# A nanobody interface with hydrophobic surface binding protein A

The target was hydrophobic surface binding protein A from Penicillium.

Target sequence: MKFLKTGLALLPYLCLVVAGPVTKRSVSTDLATIATDVQALDTGVNSWDGTLAGGVPLINKLDVLQTDLKTAISDTAAAAAFSASDSTAATNSIKTLTPLITTTVNDFVSKKSKFASAGLTSVVLSSLKTLKGLADQLATNLEAKVTSGDVATIKAALVTIDASFDAAIAVF

Starting nanobody (VHH): QVQLVESGGGLVQAGGSLRLSCAASGFTVSNIARYWYRQAPGKEREWVAAISPGGNRIEYADSVKGRFTISRDNAKNTVYLQMNSLKPEDTAVYYCYVVYGSHYWGQGTQVTVSA

The two are predicted to dock like this:
């Protein structure tokens, strides 16, 4: 009978192309992607005039951010402890990301009545709750990987971000 | 659980008309907007029309304005798309869509407009 139990001959070709530790570069890329997603959300919500058609792309951008947060959570969990330079880079990314997130969340709140008129309140609320949970999880994973001197910075950023999400969740 | 079922598609000559329906079940849709999208062969799915929860706000893609009319009957959990003056470029699978905690799509109904 033809079985592929011993069809491992093709695997040796793939092993030759595997580069070294791409996981830490993956986390840096993931944080940059999240920043781009947050900026796209902010641009989208600010330019949105409350049209029904325009509301759907905003919800789609919230979904993209959720997906990219999940990727970052997974990649950070899989990464080895960060070097000092990688820890500083990740921490700086979080410091830059914090005001982008709070500004964007506030801009969503400013459009609350337009979201309500479009029938989108419940999905925005559900998305905010999910994003808060994912942000908490990413921060936990980063705290386990950054140098001890950077942990306090990550914790402080999360306090600010959670407060912003909590304020928005309360009014949606 | 949540189901959207389109009907009313078919083959029609250019200049003809069709009326699509999308019945919803598994929740009350009176408090959410209803949408029609379409996907032509080899193209990405595109928005066609939208109607607000109360029916007082209606929007159309530029390519269908003046030819298509969206309406809703909240008692029947149904949204309609009246398509007049059909053109070959309207040939597509038409989907109804809602977002309510999650994204929900119907299975689609084929509309074919012969030249």
């Amino acid at each position: 009978m033809k079985f592929l139990k011993t069809g491992l001959a093709l695997l040796p070709y793939l092993c030759l192309v595997v580069a070294g530790p791409v996981t830490k570069r993956s986390v840096s890329t993931d944080l940059a992607t999240i920043a781009t997603d947050v900026q796209a959300l902010d641009t989208g919500v600010n330019s949105w005039d409350g049209t029904l058609a325009g509301g759907v792309p905003l919800i789609n951008k919230l979904d993209v951010l959720q997906t990219d947060l999940k990727t970052a959570i997974s990649d950070t969990a899989a990464a080895a402890a960060f070097s000092a330079s990688d820890s500083t880079a990740a921490t700086n990314s979080i410091k830059t990301l914090t005001p982008l997130i709070t500004t964007t969340v506030n801009d969503f709140v400013s459009k609350k009545s337009k979201f309500a008129s479009a029938g989108l309140t419940s999905v925005v609320l559900s998305s905010l709750k999910t994003l808060k949970g994912l942000a908490d999880q990413l921060a936990t994973n980063l705290e386990a990987k950054v140098t001890s001197g950077d942990v306090a910075t990550i914790k402080a950023a999360l306090v600010t971000i959670d407060a912003s999400f909590d304020a928005a969740i309360a009014v949606f | 659980q949540v189901q959207l079922v389109e009907s009313g598609g078919g083959l029609v000559q250019a200049g003809g008309s069709l009326r699509l329906s999308c019945a919803a079940s598994g929740f009350t849709v009176s408090n959410i907007a209803r949408y029609w999208y379409r996907q032509a062969p080899g193209k990405e799915r595109e928005w066609v029309a939208a109607i607000s929860p109360g029916g007082n706000r209606i929007e159309y893609a530029d390519s269908v304005k003046g030819r298509f009319t969206i309406s809703r009957d909240n008692a029947k959990n149904t949204v309609y798309l009246q398509m007049n003056s059909l053109k070959p470029e309207d040939t597509a699978v038409y989907y109804c869509y809602v977002v309510y905690g999650s994204h929900y799509w119907g299975q689609g109904t084929q509309v074919t407009v012969s030249a």

Every structure here, and every gain, loss or lack of change in binding, was computed rather than measured. Residues are numbered sequentially along each chain, not by an antibody scheme, and belong to the nanobody unless marked as the target's.

The starting design sat on a mostly helical surface. Y35 of CDR1 and A50, S52, R57 and E59 of CDR2 surrounded target L52. Hydrogen bonds reached the target backbone from Y35 (to target L52), R57 (to target G50) and E59 (to target L52 and A53). Framework W47 lay against target A53, Y35 and Y97 against target V56, and P53 against target A118. In CDR3, V99 met target V123 and H103 hydrogen-bonded to target D63.

## The CDRs across the target's helices

Step 1 combined I32A and Y35D. I32 had grazed target G119, while Y35 had bonded to the backbone of target L52 and touched target L52 and V56. Predicted affinity fell sharply, and the nanobody could not be placed reliably. A short, charged aspartate probably suited this nonpolar patch poorly, although I32A may have contributed.

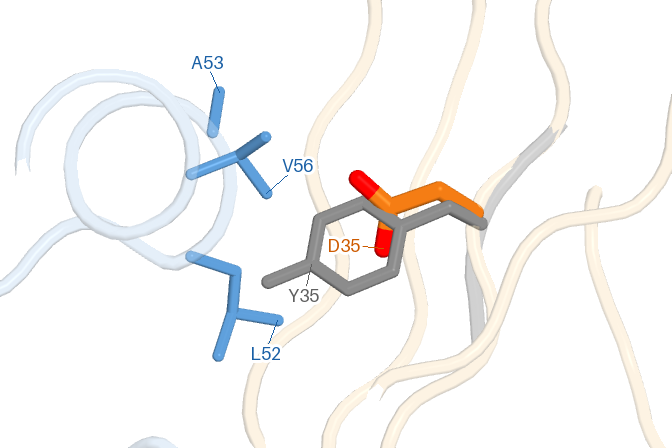
Y35D overlaid on the earlier pose, with the old side chain gray, the new one orange, and target L52, A53 and V56 blue. Dashes in these pictures mark polar contacts in a single prediction; the text follows the consensus of the predictions, so the two can differ.

Step 2 paired A33G with N56D. A33 had lightly touched target L52 and A118, and N56 had made no lasting contact. The pair was predicted to weaken binding greatly. No dependable pose emerged, and the sparse original contacts did not explain the loss.

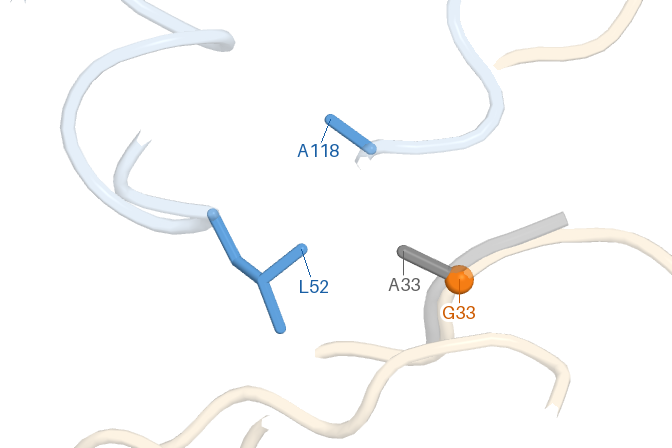
A33G overlaid on the earlier pose, beside target L52 and A118.

Step 3 introduced G101K and H103W. G101 had brushed target V123 and S126, and H103 had bonded to target D63. Predicted affinity decreased steeply, leaving the binding geometry uncertain. Tryptophan may have been too bulky to keep the histidine's bond, but the lysine's effect could not be separated.

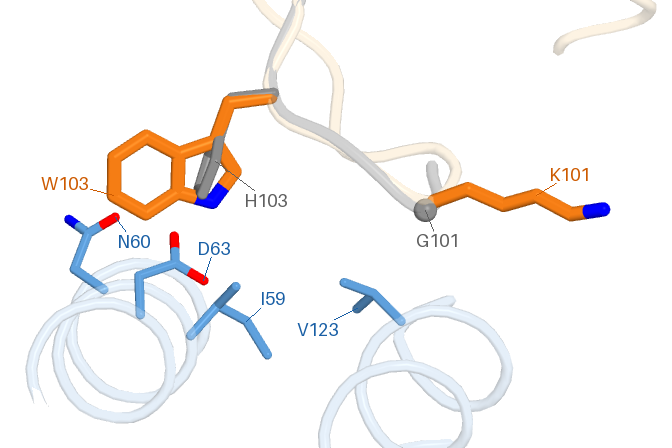
H103W and G101K overlaid on the earlier pose, with target I59, N60, D63 and V123.

Step 4 made I51E and Y100R, where the old residues had only skimmed target L52 and S122, respectively. These mutations were expected to hurt badly, and gave no trustworthy complex. Replacing largely nonpolar side chains with charges may have disturbed the nanobody's own loops.

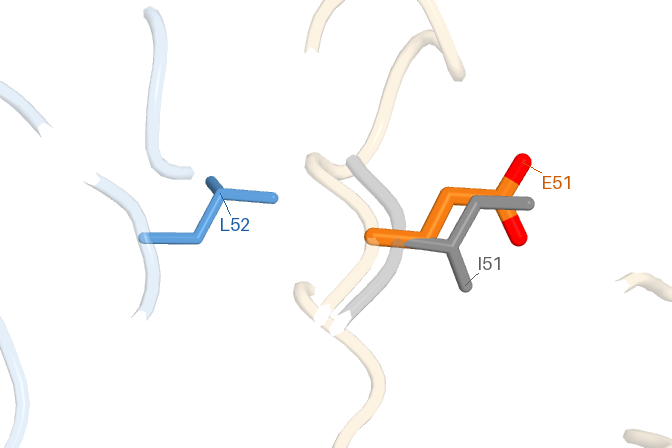
I51E overlaid on the earlier pose, near target L52.

Step 5 combined I32T and E59V. I32 had grazed target G119, while E59 had rested on target T51 and L52 and bonded to the backbone of target L52 and A53. Predicted affinity fell far, with no reliable placement. Valine's side chain cannot accept hydrogen bonds from backbone amides, a plausible part of the loss.

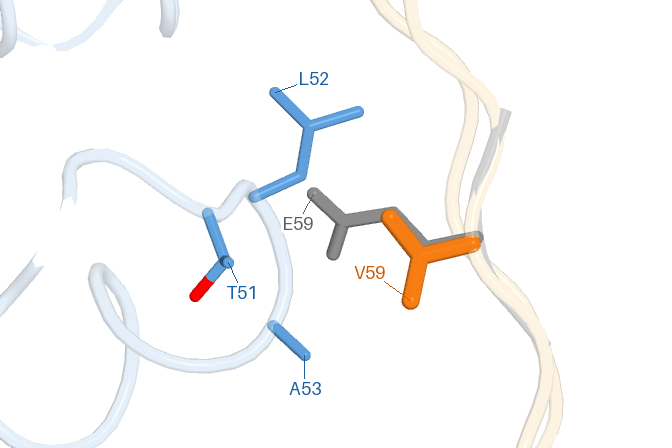
E59V overlaid on the earlier pose, beside target T51, L52 and A53.

Step 6 applied R57Q and V99L to the still unchanged starting design. R57 had bonded to the backbone of target G50 and touched target L52, while V99 had touched target V123. Predicted affinity rose, and both mutations entered the working design. Q57 kept the arginine's contacts, and L99 reached target V56, I59 and L120 as well as target V123. The longer leucine probably filled the hydrophobic space between the helices better, though neither mutation was tested alone.

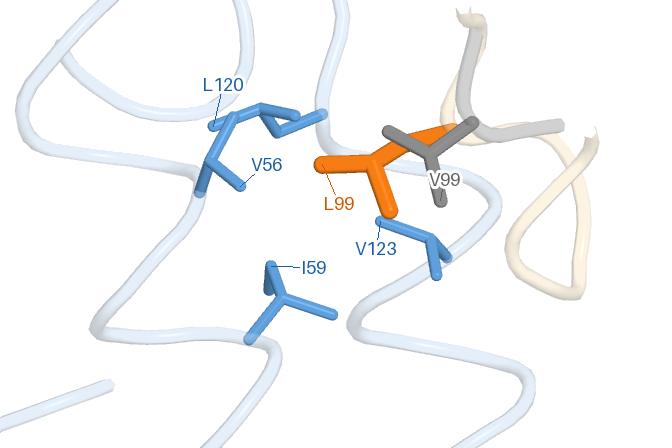
V99L among target V56, I59, L120 and V123.

## The patch around target L52 and V56

Step 7 paired Y35F with E59D. Both old residues had touched target L52 and bonded to its backbone, with E59 also bonding to target A53. The outcome was a large decrease in predicted affinity, without a credible pose. Phenylalanine lacks the tyrosine hydroxyl and aspartate is a carbon shorter than glutamate, so even these conservative mutations may have broken the backbone bonds.

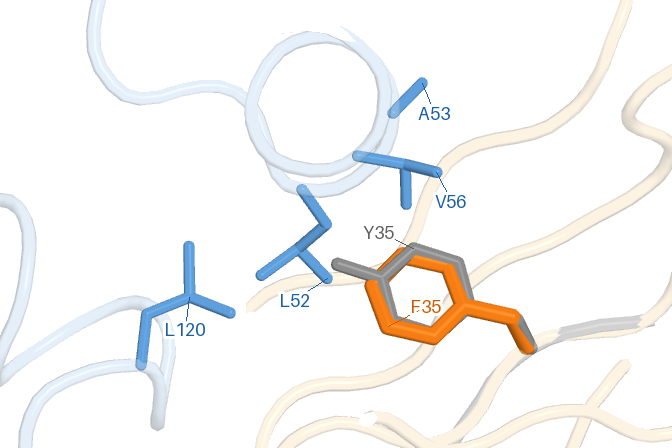
Y35F overlaid on the earlier pose, with target L52, A53, V56 and L120.

Step 8 tried Y35I and S52T. Both old residues had lain against target L52, and Y35 had also supplied its backbone bond and a contact with target V56. Binding was predicted to weaken severely. I35 kept only the nonpolar contact with target L52. T52 added target A118 and A33 settled against target L52, but P53 lost target A118 and Q57 lost target G50 and L52. The branched replacements seemed to have shifted CDR2 as well as removing the tyrosine's bond.

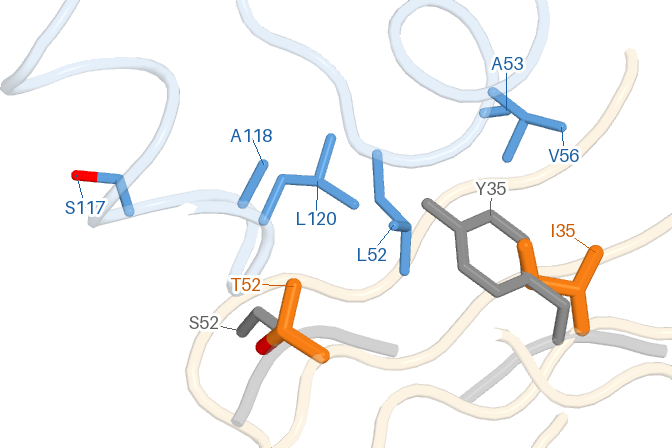
Y35I and S52T with target L52, A53, V56, S117, A118 and L120.

Step 9 made Y35N and Y97F. Both tyrosines had touched target V56, and Y35 had also held target L52. Predicted affinity fell steeply, and the complex was too uncertain to interpret. Asparagine can form hydrogen bonds but probably lacked the ring's reach and surface; the role of Y97F remained unresolved.

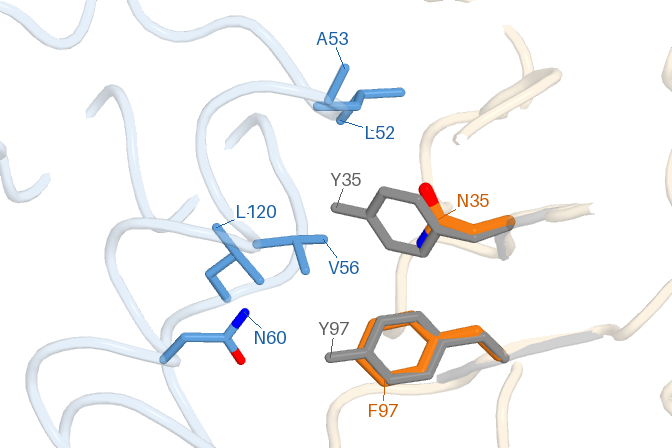
Y35N and Y97F overlaid on the earlier pose, with target L52, A53, V56, N60 and L120.

## The edge from target A118 to S126 and the adjoining core

Step 10 combined A33G and G101L. A33 had brushed target L52, A118 and G119, and the G101 backbone had bonded to target S126 since step 6. This pair was predicted to strengthen binding and joined the working design. L101 kept that bond and lay against target S122 and S126, while G33 still skimmed target A118 and G119. The leucine's added surface may have helped, though its share was not isolated. A33G was tolerated here, suggesting that the loss in step 2 involved N56D or the different background.

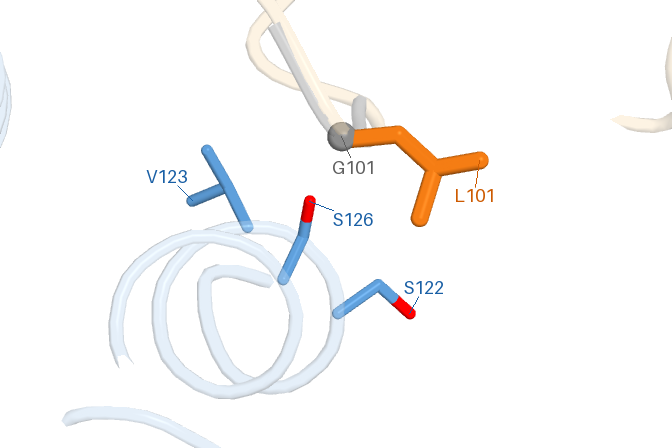
G101L beside target S122, V123 and S126.

Step 11 introduced Y35W and P53V. Y35 had engaged target L52 and V56, and P53 had rested on target A118 and G119. Predicted affinity decreased greatly, and no convincing pose remained. Tryptophan may have crowded the tyrosine's site, or removing proline may have loosened CDR2.

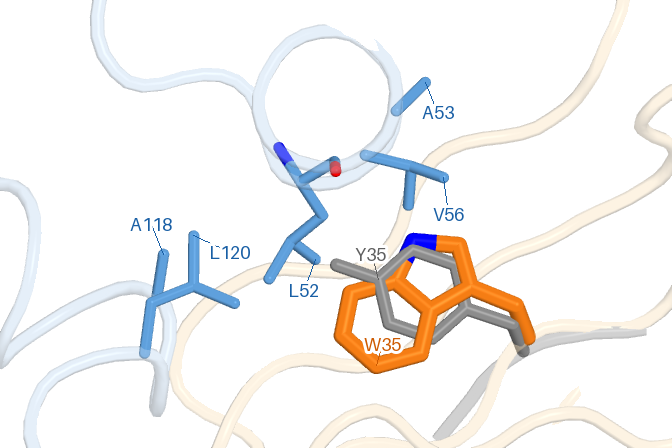
Y35W overlaid on the earlier pose, with target L52, A53, V56, A118 and L120.

Step 12 made N31D and I32L, at residues that had both grazed target G119. Predicted affinity was essentially unchanged, and the working design stayed as it was. The new residues made the same faint contact, consistent with a rim that tolerated replacements of similar size.

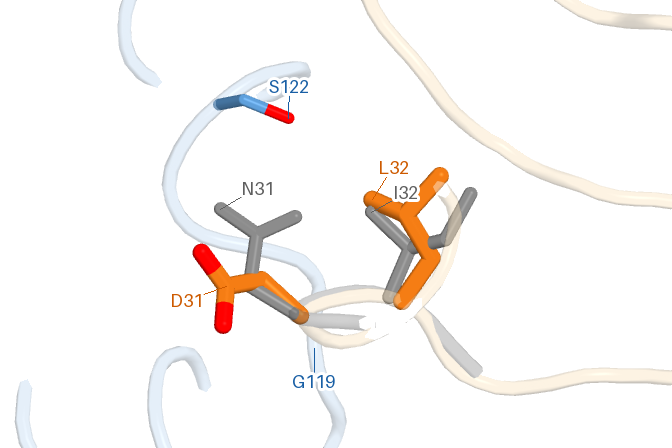
N31D and I32L near target G119 and S122.

Step 13 paired I32L with R34M. I32 had skimmed target G119, and R34 had made no persistent target contact. Predicted affinity increased, and both were carried forward. L32 brushed target G119 and S122, while M34 made no steady contact. G33 gained a backbone-to-backbone hydrogen bond with target G119, and L101 lost its contact with target S122. The benefit may have come indirectly, through repositioning of the CDR1 backbone. Step 12 hinted at a role for R34M without isolating it.

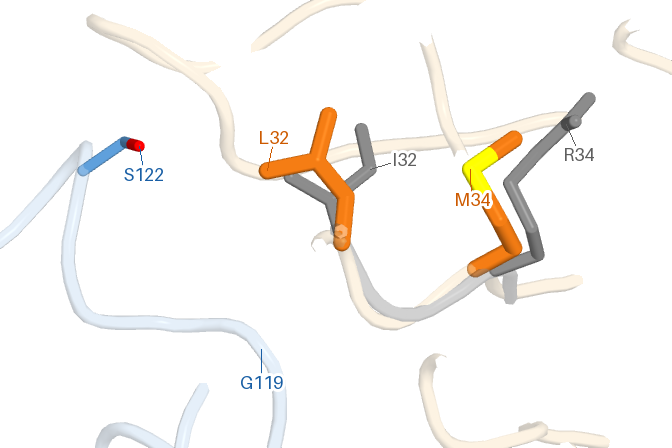
I32L and R34M with target G119 and S122.

## The target loops at G50 and G119

Step 14 tried P53L and E59W. P53 had lain against target A118 and G119, and E59 had bonded to the backbone of target L52 and A53. The pair was expected to hurt substantially, and its placement was unreliable. Tryptophan could not supply the carboxylate's hydrogen-bond acceptors, and leucine lacked proline's rigidity; either might have mattered.

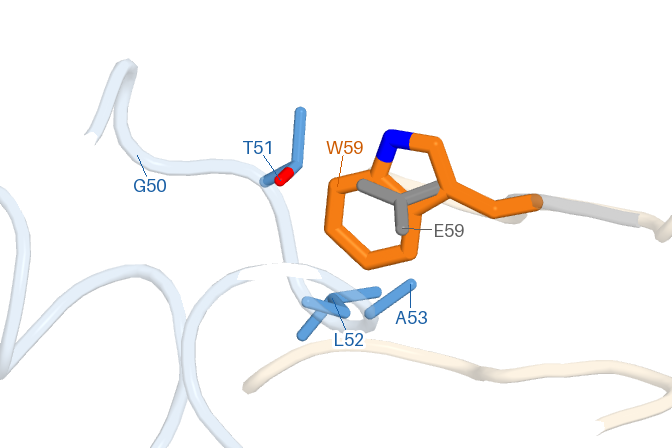
E59W overlaid on the earlier pose, beside target G50, T51, L52 and A53.

Step 15 combined N31F and P53A. N31 had brushed target G119, while P53 had contacted target A118 and G119. Predicted affinity fell heavily, with no dependable geometry. Loss of the proline ring was again a possible cause, as was the bulky aromatic group at the rim.

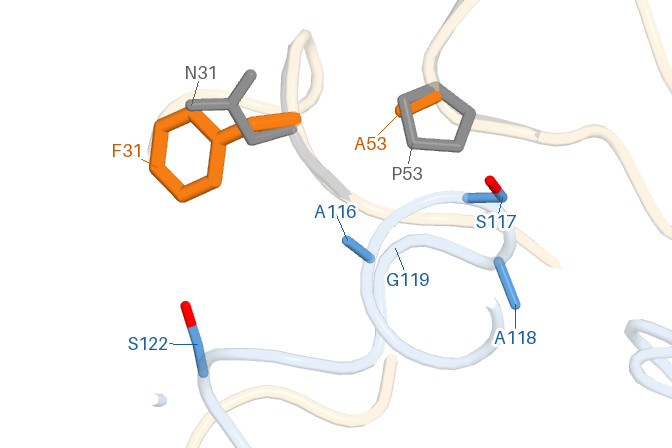
P53A and N31F overlaid on the earlier pose, with target A116, S117, A118, G119 and S122.

Step 16 made G33N and Y35W. The G33 backbone had by then bonded to the backbones of target A118 and G119, and Y35 still held target L52 and V56. These mutations were predicted to weaken binding markedly, leaving no clear pose. Both added bulk, which may have obstructed CDR1's close approach.

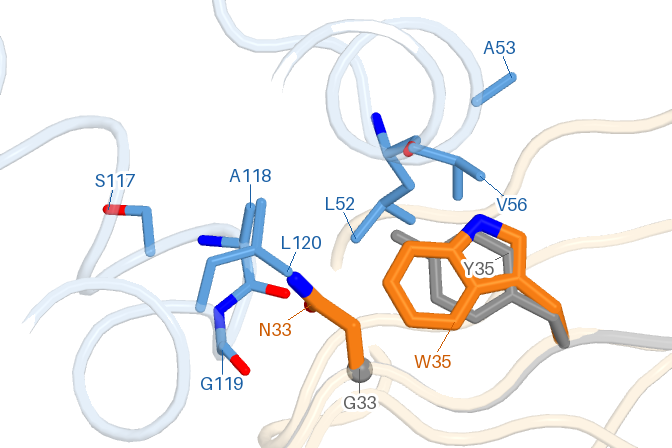
Y35W and G33N overlaid on the earlier pose, with target residues including L52, V56, A118 and G119.

Step 17 introduced E59S and L101F. E59 had touched target T51 and L52 and bonded to target L52 and A53, while L101 had engaged target S126. Predicted affinity decreased sharply. S59 only grazed target A53, and the bonds from G33 to target G119 and Q57 to target G50 disappeared. F101 kept the hold on target S126 and added target S122, to which the Y100 backbone also bonded. Serine was probably too short to replace glutamate, and the new CDR3 contacts apparently did not compensate.

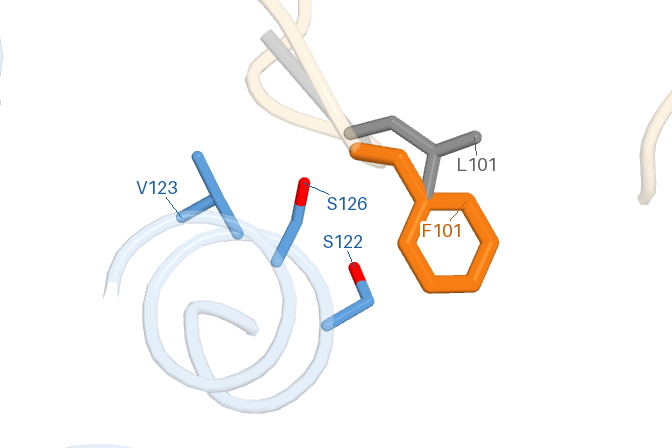
L101F beside target S122, V123 and S126.

## The whole interface

The best design came from step 13 and carried I32L, A33G, R34M, R57Q, V99L and G101L. Its predicted affinity was far above that of the start, and its interface was modelled with confidence.

Final sequence: QVQLVESGGGLVQAGGSLRLSCAASGFTVSNLGMYWYRQAPGKEREWVAAISPGGNQIEYADSVKGRFTISRDNAKNTVYLQMNSLKPEDTAVYYCYVLYLSHYWGQGTQVTVSA

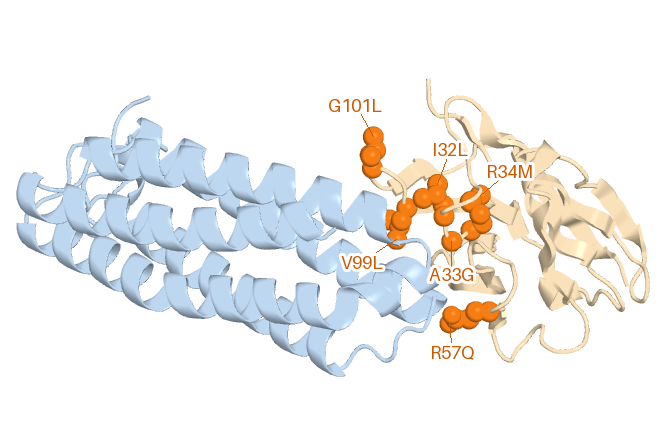
The final complex, with the target pale blue, the nanobody pale orange and side chains that differ from the start as orange spheres.

The predictions favored a binder that enclosed target L52 while hydrogen-bonding to the nearby backbone. That meant tyrosine at 35 for its ring and hydroxyl, glutamate at 59 for its reach, and a long hydrogen-bond donor such as glutamine at 57. Small A50 and S52 completed the enclosure, with aromatic W47 and Y97 covering target A53 and V56.

Across the rest of the site, they favored leucine at 99 between the helices, leucine at 101 against target S126, histidine at 103 by target D63, and a Y100 backbone bond to target V123. Proline at 53 and glycine at 33, the latter flanked by L32 and M34, suited the close approach to target A118 and G119.

The predictions argued against replacing Y35, P53 or E59, since every variant that did so fared much worse, although each carried a second mutation. Thinner evidence cautioned against new charges at 51, 56, 100 or 101 and large aromatics at 31 or 103. Predicted affinity rose where the backbone hydrogen bonds were preserved and the fit around them grew closer.